# Designing a minibinder for a BON domain-containing protein

The target is a BON domain-containing protein from a Caldilineaceae bacterium.

Target sequence: MRIPFLTKRFNDNALDQCVMVSLESDGLIDVTRLAIKSDNGVITIAGRTRNVFEKKRVGNVAQQGLDAAGLRFQQIVDRIVIE

Starting binder: EKLSPKKISVKIYISKQKDGKFLVFTIINVESDGIQIGLFMAIHENLTEKEVKKLIKKIARKYKNVRVIFISKKDKKREDVNGSLEEIIKKLKQ

Backbone model:
Amino acid sequence: MRIPFLTKRFNDNALDQCVMVSLESDGLIDVTRLAIKSDNGVITIAGRTRNVFEKKRVGNVAQQGLDAAGLRFQQIVDRIVIE
Amino acid sequence: EKLSPKKISVKIYISKQKDGKFLVFTIINVESDGIQIGLFMAIHENLTEKEVKKLIKKIARKYKNVRVIFISKKDKKREDVNGSLEEIIKKLKQ
């Protein structure tokens, strides 16, 4: 029998806004076309980017911002569609 | 062999929460030769208007290039307040 591991509480509101702020601060990403939501530390970024490089940059900037803030999270889920 | 000058930029992102308190992010970006070599972020939760004013004054005494940006997650709107402390205080009341 496998027992579930740690259940941790996450500050989803701070996670949401940390990612949003990080992307805004970067200046090369159109945040108005993105939707960011954290649910129990699982951060989903959805929406649209102009190309694959912007999509990849979104993930990198979000990770860097969360690390710099020292916020605990589970994972970043990329649901971005390239237009 | 060569030392390049470092460039420090400071951004203070202010988000008014549903309860009327503020969530504030302070971002310090250090660059050398156009390359980010440092990124620091501080998060301040549940700040009152007065606490936000105090934080901005503290940061402005320490750093020359400080930008204050009001953001809204709901509307995805941002407003870069390039002005006096008086203008920033006016925005906090909105």

All complexes here are computer models, so the binding outcomes are predictions, not measurements.

## Candidate 1

Problem: The starting binder is the first template. Its Gln36 grazes target Gln64, and Glu45 hydrogen-bonds to target Asn11. What does p.Gln36Ala/p.Glu45Trp do?

Solution: The modelled interaction gets weaker. Ala36 makes no lasting contact, and Trp45 lies against target Ala14 and Leu71, perhaps a poor trade for the hydrogen bond.

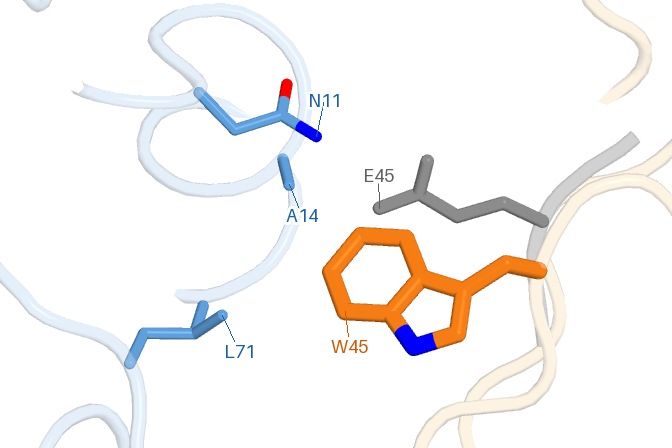
Binder p.Glu45Trp near target Asn11, Ala14 and Leu71, with the old side chain gray, the new orange and target residues blue. Each close-up shows one of several predicted models, with close polar atoms joined by dashes; the text follows the consensus of the predictions, so the two can differ.

## Candidate 2

Problem: Binder Ser15 hydrogen-bonds to target Gln17, Phe25 covers target Gln17, Cys18 and Val21, and Ile71 meets target Met20. How does p.Ser15Val/p.Phe25Trp/p.Ile71Arg fare?

Solution: The modelled interaction becomes much weaker, with no reliable placement. Tryptophan may be too bulky, or arginine too polar beside methionine.

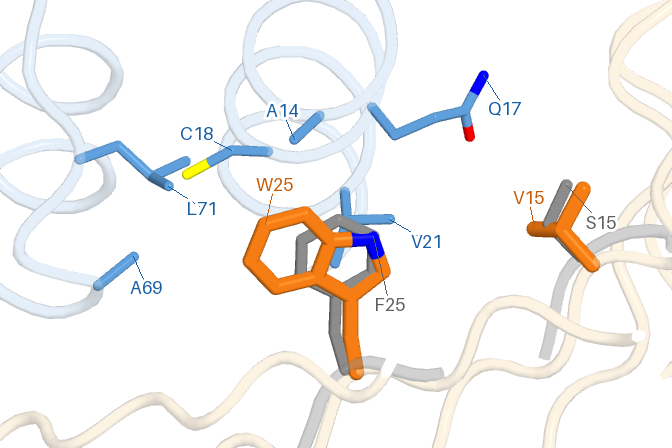
Binder p.Phe25Trp/p.Ser15Val near target Gln17, Cys18 and Val21.

## Candidate 3

Problem: Binder Phe25 sits on target Gln17, Cys18 and Val21, while Gln36 skims target Gln64. What follows p.Phe25Leu/p.Gln36Tyr?

Solution: A far weaker modelled interaction results, and the arrangement is uncertain. Leucine may underfill the ring's space, though Tyr36 could also contribute.

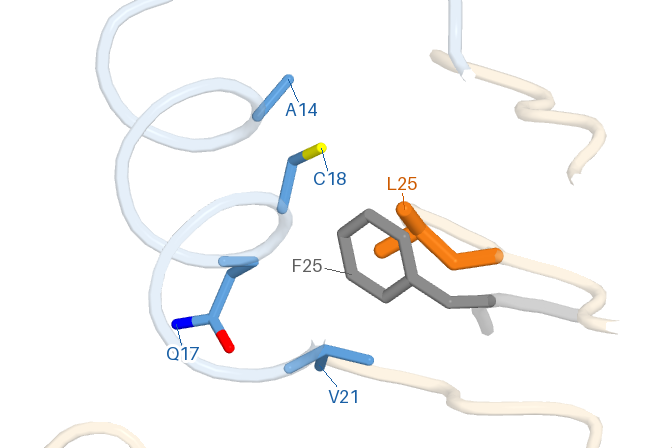
Binder p.Phe25Leu beside target Gln17, Cys18 and Val21.

## Candidate 4

Problem: Binder Tyr13 spans target Val21, Glu24 and Ser25, hydrogen-bonding to the Ser25 backbone. Ile27 touches target Val21, and Ile71 target Met20. What about p.Tyr13Arg/p.Ile27Pro/p.Ile71Ala?

Solution: The modelled interaction weakens sharply, leaving no dependable pose. Hydrophobic surface is lost, and proline probably disrupts the second strand.

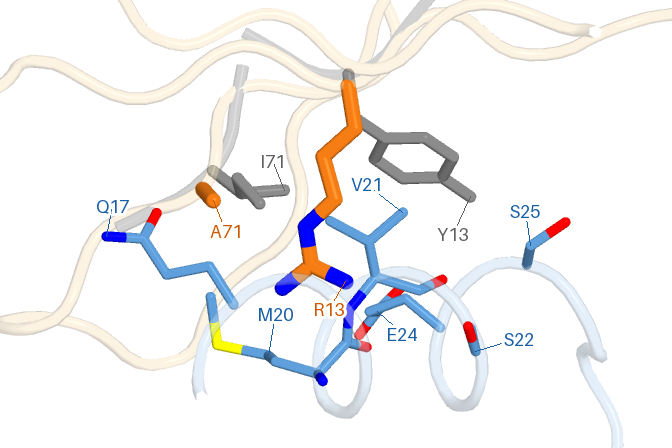
Binder p.Tyr13Arg/p.Ile71Ala, overlaid on the template's pose, near target Met20, Val21, Glu24 and Ser25.

## Candidate 5

Problem: Binder Met41, on strand three, contacts target Ala68 and Ala69, and Arg78 forms a salt bridge with target Glu24. What does p.Met41Ile/p.Arg78Ala change?

Solution: The modelled interaction gets stronger, making this the template. Ile41 adds target Gly65, Ala78 touches Glu24 without the bridge, and binder Ile71 gains target Val21. Strand-favoring isoleucine may fit these small helix residues better, but neither mutation is tested alone.

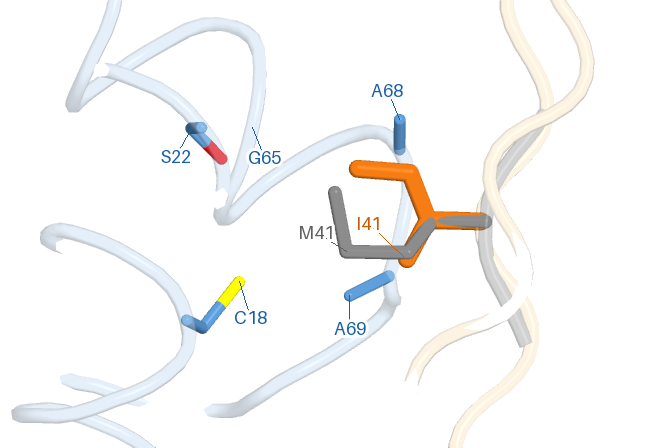
Binder p.Met41Ile facing target Gly65, Ala68 and Ala69.

## Candidate 6

Problem: Binder Leu23 rests against target Gln17, and Ile35 has no lasting target contact. What is the effect of p.Leu23Met/p.Ile35Lys?

Solution: The modelled interaction is about the same, and the template stays. Met23 adds target Ala14, while Lys35 remains uninvolved. Methionine seems a comparable hydrophobic substitute.

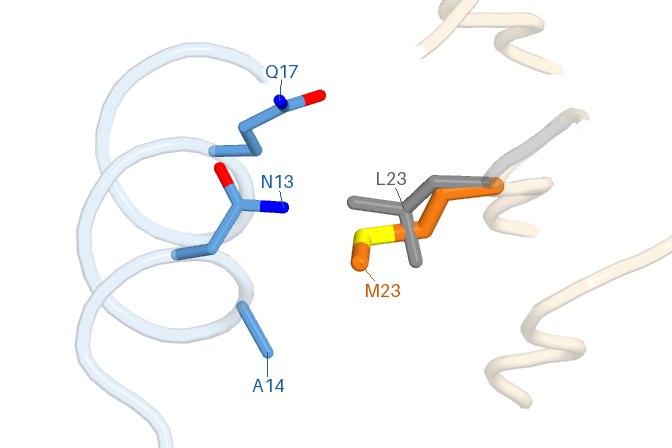
Binder p.Leu23Met beside target Ala14 and Gln17.

## Candidate 7

Problem: Binder Lys11 hydrogen-bonds to target Ser25, Lys76 touches target Thr32 and hydrogen-bonds to the Leu34 backbone, and Ala78 meets target Glu24. How does p.Lys11Ala/p.Lys76Ala/p.Ala78Ile compare?

Solution: It makes the modelled interaction weaker. Ala11 loses contact, Ala76 only brushes target Met20, and Ile78 keeps Glu24. The lysines' missing hydrogen bonds are the likely cost.

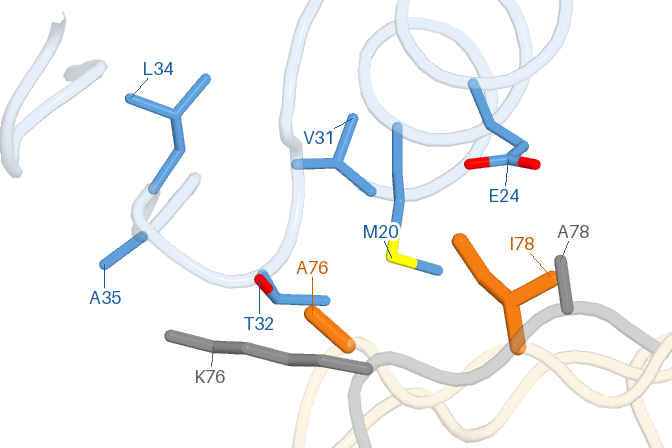
Binder p.Lys76Ala/p.Ala78Ile near target Met20, Glu24, Thr32 and Leu34.

## Candidate 8

Problem: Binder Phe25 covers target Gln17, Cys18 and Val21, Ile43 meets target Leu71, and Ala78 touches target Glu24. What happens with p.Phe25Leu/p.Ile43Thr/p.Ala78Val?

Solution: The modelled interaction gets far weaker, with no convincing complex. Shrinking residues 25 and 43 plausibly strips away hydrophobic contact.

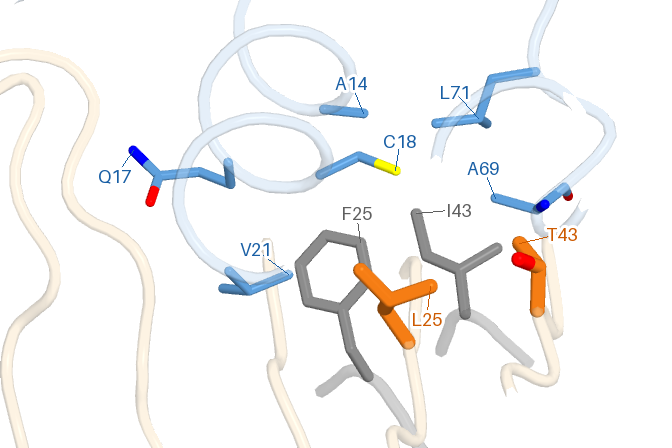
Binder p.Phe25Leu/p.Ile43Thr near target Cys18, Val21 and Leu71.

## Candidate 9

Problem: Binder Lys11 hydrogen-bonds to target Ser25, and binder Gln17 to target Asn13 and Gln17. Phe25 covers target Gln17, Cys18 and Val21. What comes of p.Lys11Gln/p.Gln17Glu/p.Phe25Tyr?

Solution: The modelled interaction is much weaker and the pose unresolved. Tyrosine may bury a hydroxyl, and the altered charges may upset hydrogen bonding.

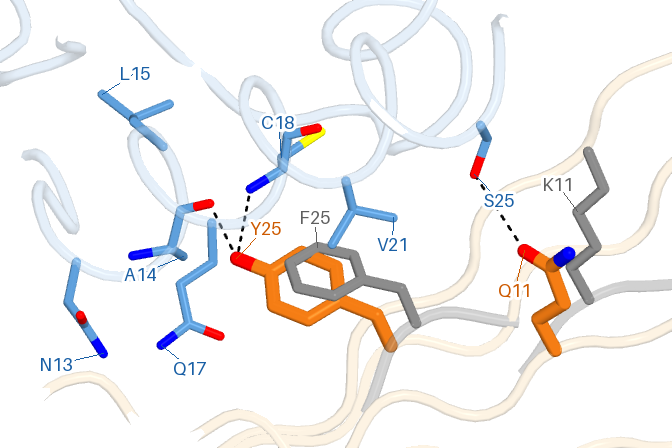
Binder p.Phe25Tyr/p.Lys11Gln near target Gln17, Cys18, Val21 and Ser25.

## Candidate 10

Problem: Binder Ser15 hydrogen-bonds to target Gln17, Ser72 grazes target Met20, and Lys73 touches Met20 and salt-bridges to target Asp16. What does p.Ser15Leu/p.Ser72Tyr/p.Lys73Arg do?

Solution: The modelled interaction hardly changes, so the template stands. Leu15 contacts target Gln17 and Val21, Tyr72 makes no lasting contact, and Arg73 shifts to Gln17. Binder Lys76 gains target Met20 and Val31. New packing may offset the lost polar bonds.

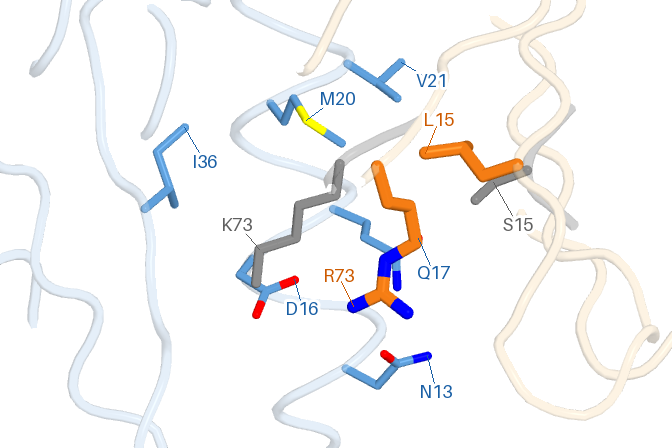
Binder p.Lys73Arg/p.Ser15Leu near target Asp16, Gln17, Met20 and Val21.

## Candidate 11

Problem: Binder Lys11 hydrogen-bonds to target Ser25, Leu23 touches target Gln17, and Lys77 skims target Met20. How does p.Lys11Asn/p.Leu23Tyr/p.Lys77Leu fare?

Solution: The modelled interaction weakens greatly, and placement is unreliable. Asparagine may be too short to reach Ser25, or tyrosine may crowd Gln17.

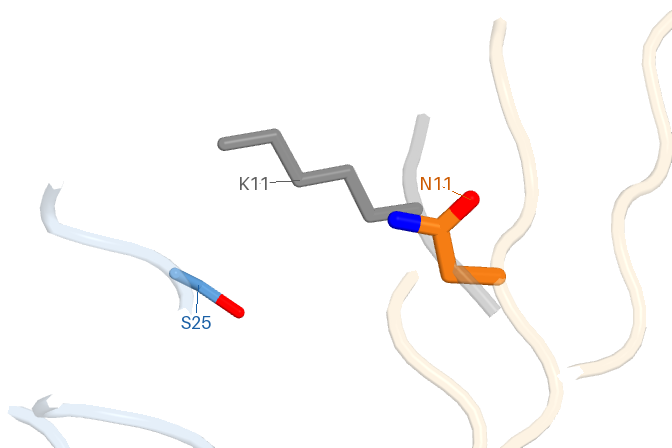
Binder p.Lys11Asn near target Ser25.

## Candidate 12

Problem: Binder Tyr13 spans target Val21, Glu24 and Ser25 and hydrogen-bonds to the Ser25 backbone. Leu23 meets target Gln17, and Lys77 grazes target Met20. What follows p.Tyr13Phe/p.Leu23Gln/p.Lys77Arg?

Solution: A weaker modelled interaction follows. Phe13 and Gln23 keep their neighbors, but the Ser25 bond disappears, suggesting tyrosine's hydroxyl matters. Arg77 loses contact, and binder Gln17, Ile71 and Ala78 release target Asn13, Val21 and Glu24, respectively.

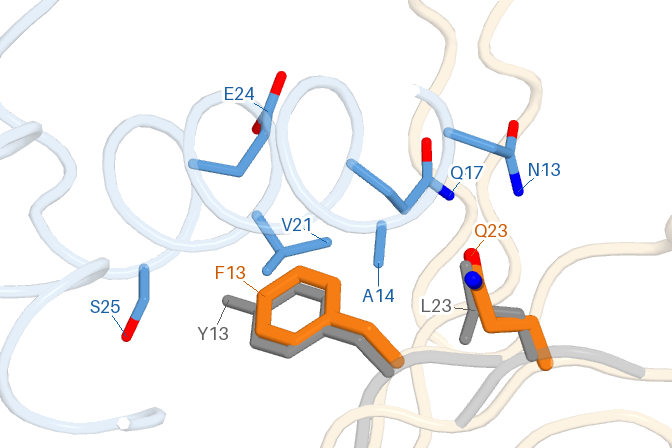
Binder p.Tyr13Phe/p.Leu23Gln near target Gln17, Val21, Glu24 and Ser25.

## Candidate 13

Problem: Binder Ser15 hydrogen-bonds to target Gln17, and Leu39 lies against target Ala68. What about p.Ser15Arg/p.Leu39Ser?

Solution: The modelled interaction gets far weaker. Arg15 still bonds to Gln17, and binder Ile41 gains a backbone hydrogen bond with Ala68, but Ser39 scarcely reaches Ala68. Binder Gln17 loses target Asn13. Reduced hydrophobic cover and crowding by arginine are plausible causes.

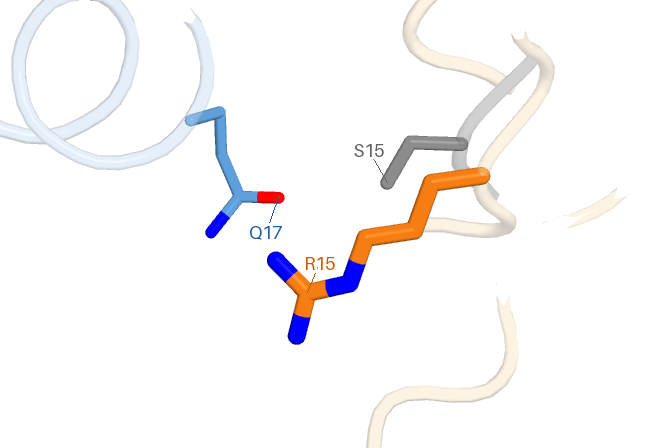
Binder p.Ser15Arg beside target Gln17.

## Candidate 14

Problem: Binder Leu39 touches target Ala68, Ile41 covers target Gly65, Ala68 and Ala69, and Glu45 hydrogen-bonds to target Asn11. How does p.Leu39His/p.Ile41Leu/p.Glu45Asn compare?

Solution: Here the modelled interaction is much weaker. All three new residues only skim the target, and binder Tyr13 loses its bond to target Ser25. Strand three apparently no longer fits closely.

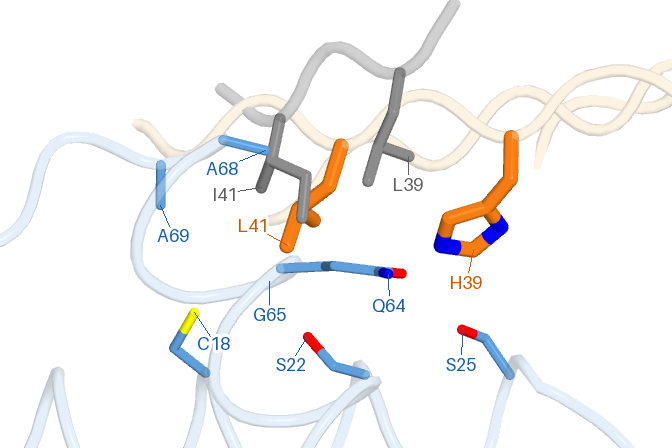
Binder p.Ile41Leu/p.Leu39His near target Ser25, Gly65, Ala68 and Ala69.

## Candidate 15

Problem: Binder Ser15 hydrogen-bonds to target Gln17, helical Ala60 has no lasting target contact, and Ile71 meets target Met20, Val21 and Glu24. What does p.Ser15Ile/p.Ala60Leu/p.Ile71Met change?

Solution: The modelled interaction gets stronger, and this becomes the template. Ile15 contacts target Gln17 and Met20, Met71 keeps the same partners, and Leu60 stays uninvolved. Binder Ile41 gains a backbone hydrogen bond with target Ala68, and Lys76 adds target Met20 and Val31. Better hydrophobic enclosure of Met20 may explain the combined gain.

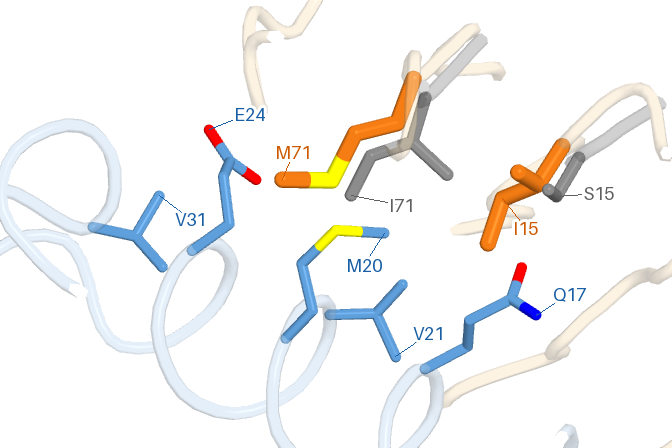
Binder p.Ile71Met/p.Ser15Ile around target Gln17, Met20, Val21 and Glu24.

## Candidate 16

Problem: Binder Leu23 touches target Gln17, and Ile37 has no lasting target contact. What results from p.Leu23Met/p.Ile37Leu?

Solution: The modelled interaction holds roughly steady, as does the template. Met23 adds target Asn13 and Ala14, and Leu37 stays uninvolved. Binder Lys73 bonds to Asn13, but Leu39 loses target Gln64, perhaps balancing the gains.

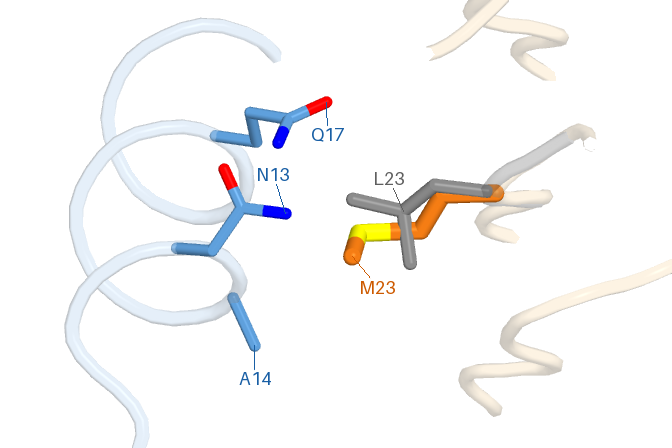
Binder p.Leu23Met beside target Asn13, Ala14 and Gln17.

## Candidate 17

Problem: Binder Ile15 contacts target Gln17 and Met20, and Phe25 covers target Gln17, Cys18 and Val21. What happens with p.Ile15Arg/p.Phe25Leu?

Solution: The modelled interaction weakens sharply. Leu25 keeps its partners, while Arg15 hydrogen-bonds to target Gln17 but leaves Met20. Binder Gln17 loses its hydrogen bonds, as does Tyr13 with target Ser25. Arginine's bulk and leucine's smaller surface may both unsettle the fit.

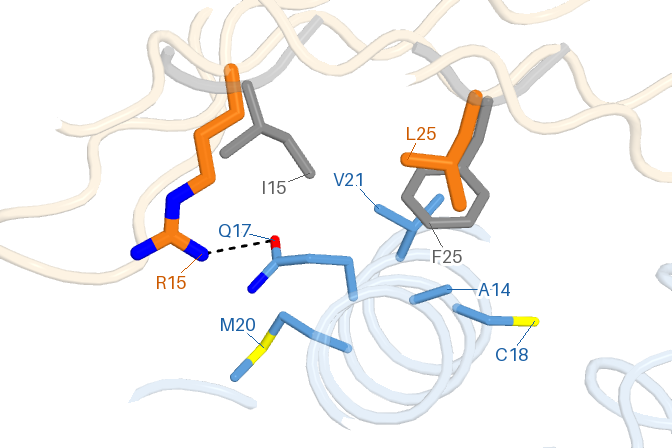
Binder p.Phe25Leu/p.Ile15Arg near target Gln17, Cys18, Met20 and Val21.

## What the target wants

Candidate 15 is best overall, carrying p.Ser15Ile/p.Met41Ile/p.Ala60Leu/p.Ile71Met/p.Arg78Ala. Its modelled interaction is far stronger than the starting binder's, and its interface is confidently predicted.

Final binder: EKLSPKKISVKIYIIKQKDGKFLVFTIINVESDGIQIGLFIAIHENLTEKEVKKLIKKILRKYKNVRVIFMSKKDKKAEDVNGSLEEIIKKLKQ

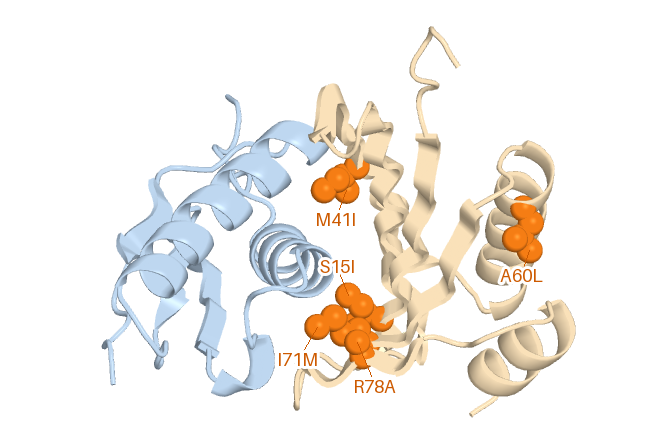
The final complex, with the target pale blue, the binder pale orange and side chains that differ from the start as orange spheres.

The predictions favor a hydrophobic sheet laid across the target's helices. Binder Phe25, Ile15 and Met71 cover target Gln17, Cys18, Met20 and Val21, with leucine or methionine at 23 alongside. Binder Leu39, Ile41 and Ile43 cover target Gly65, Ala68, Ala69 and Leu71.

Around this core, they favor polar partners: binder Lys11 and Tyr13 for target Ser25, Gln17 for target Asn13 and Gln17, Glu45 for target Asn11, and Lys76 for the target Leu34 backbone. Binder Lys73 pairs with target Asp16, though that bridge appears dispensable, as does one from position 78.

Because mutations always come in groups, individual effects remain inferences. On the binder, the predictions argue against replacing Phe25, shortening Lys11, removing Tyr13's hydroxyl, placing arginine at 15, or putting polar residues at 39 and 43.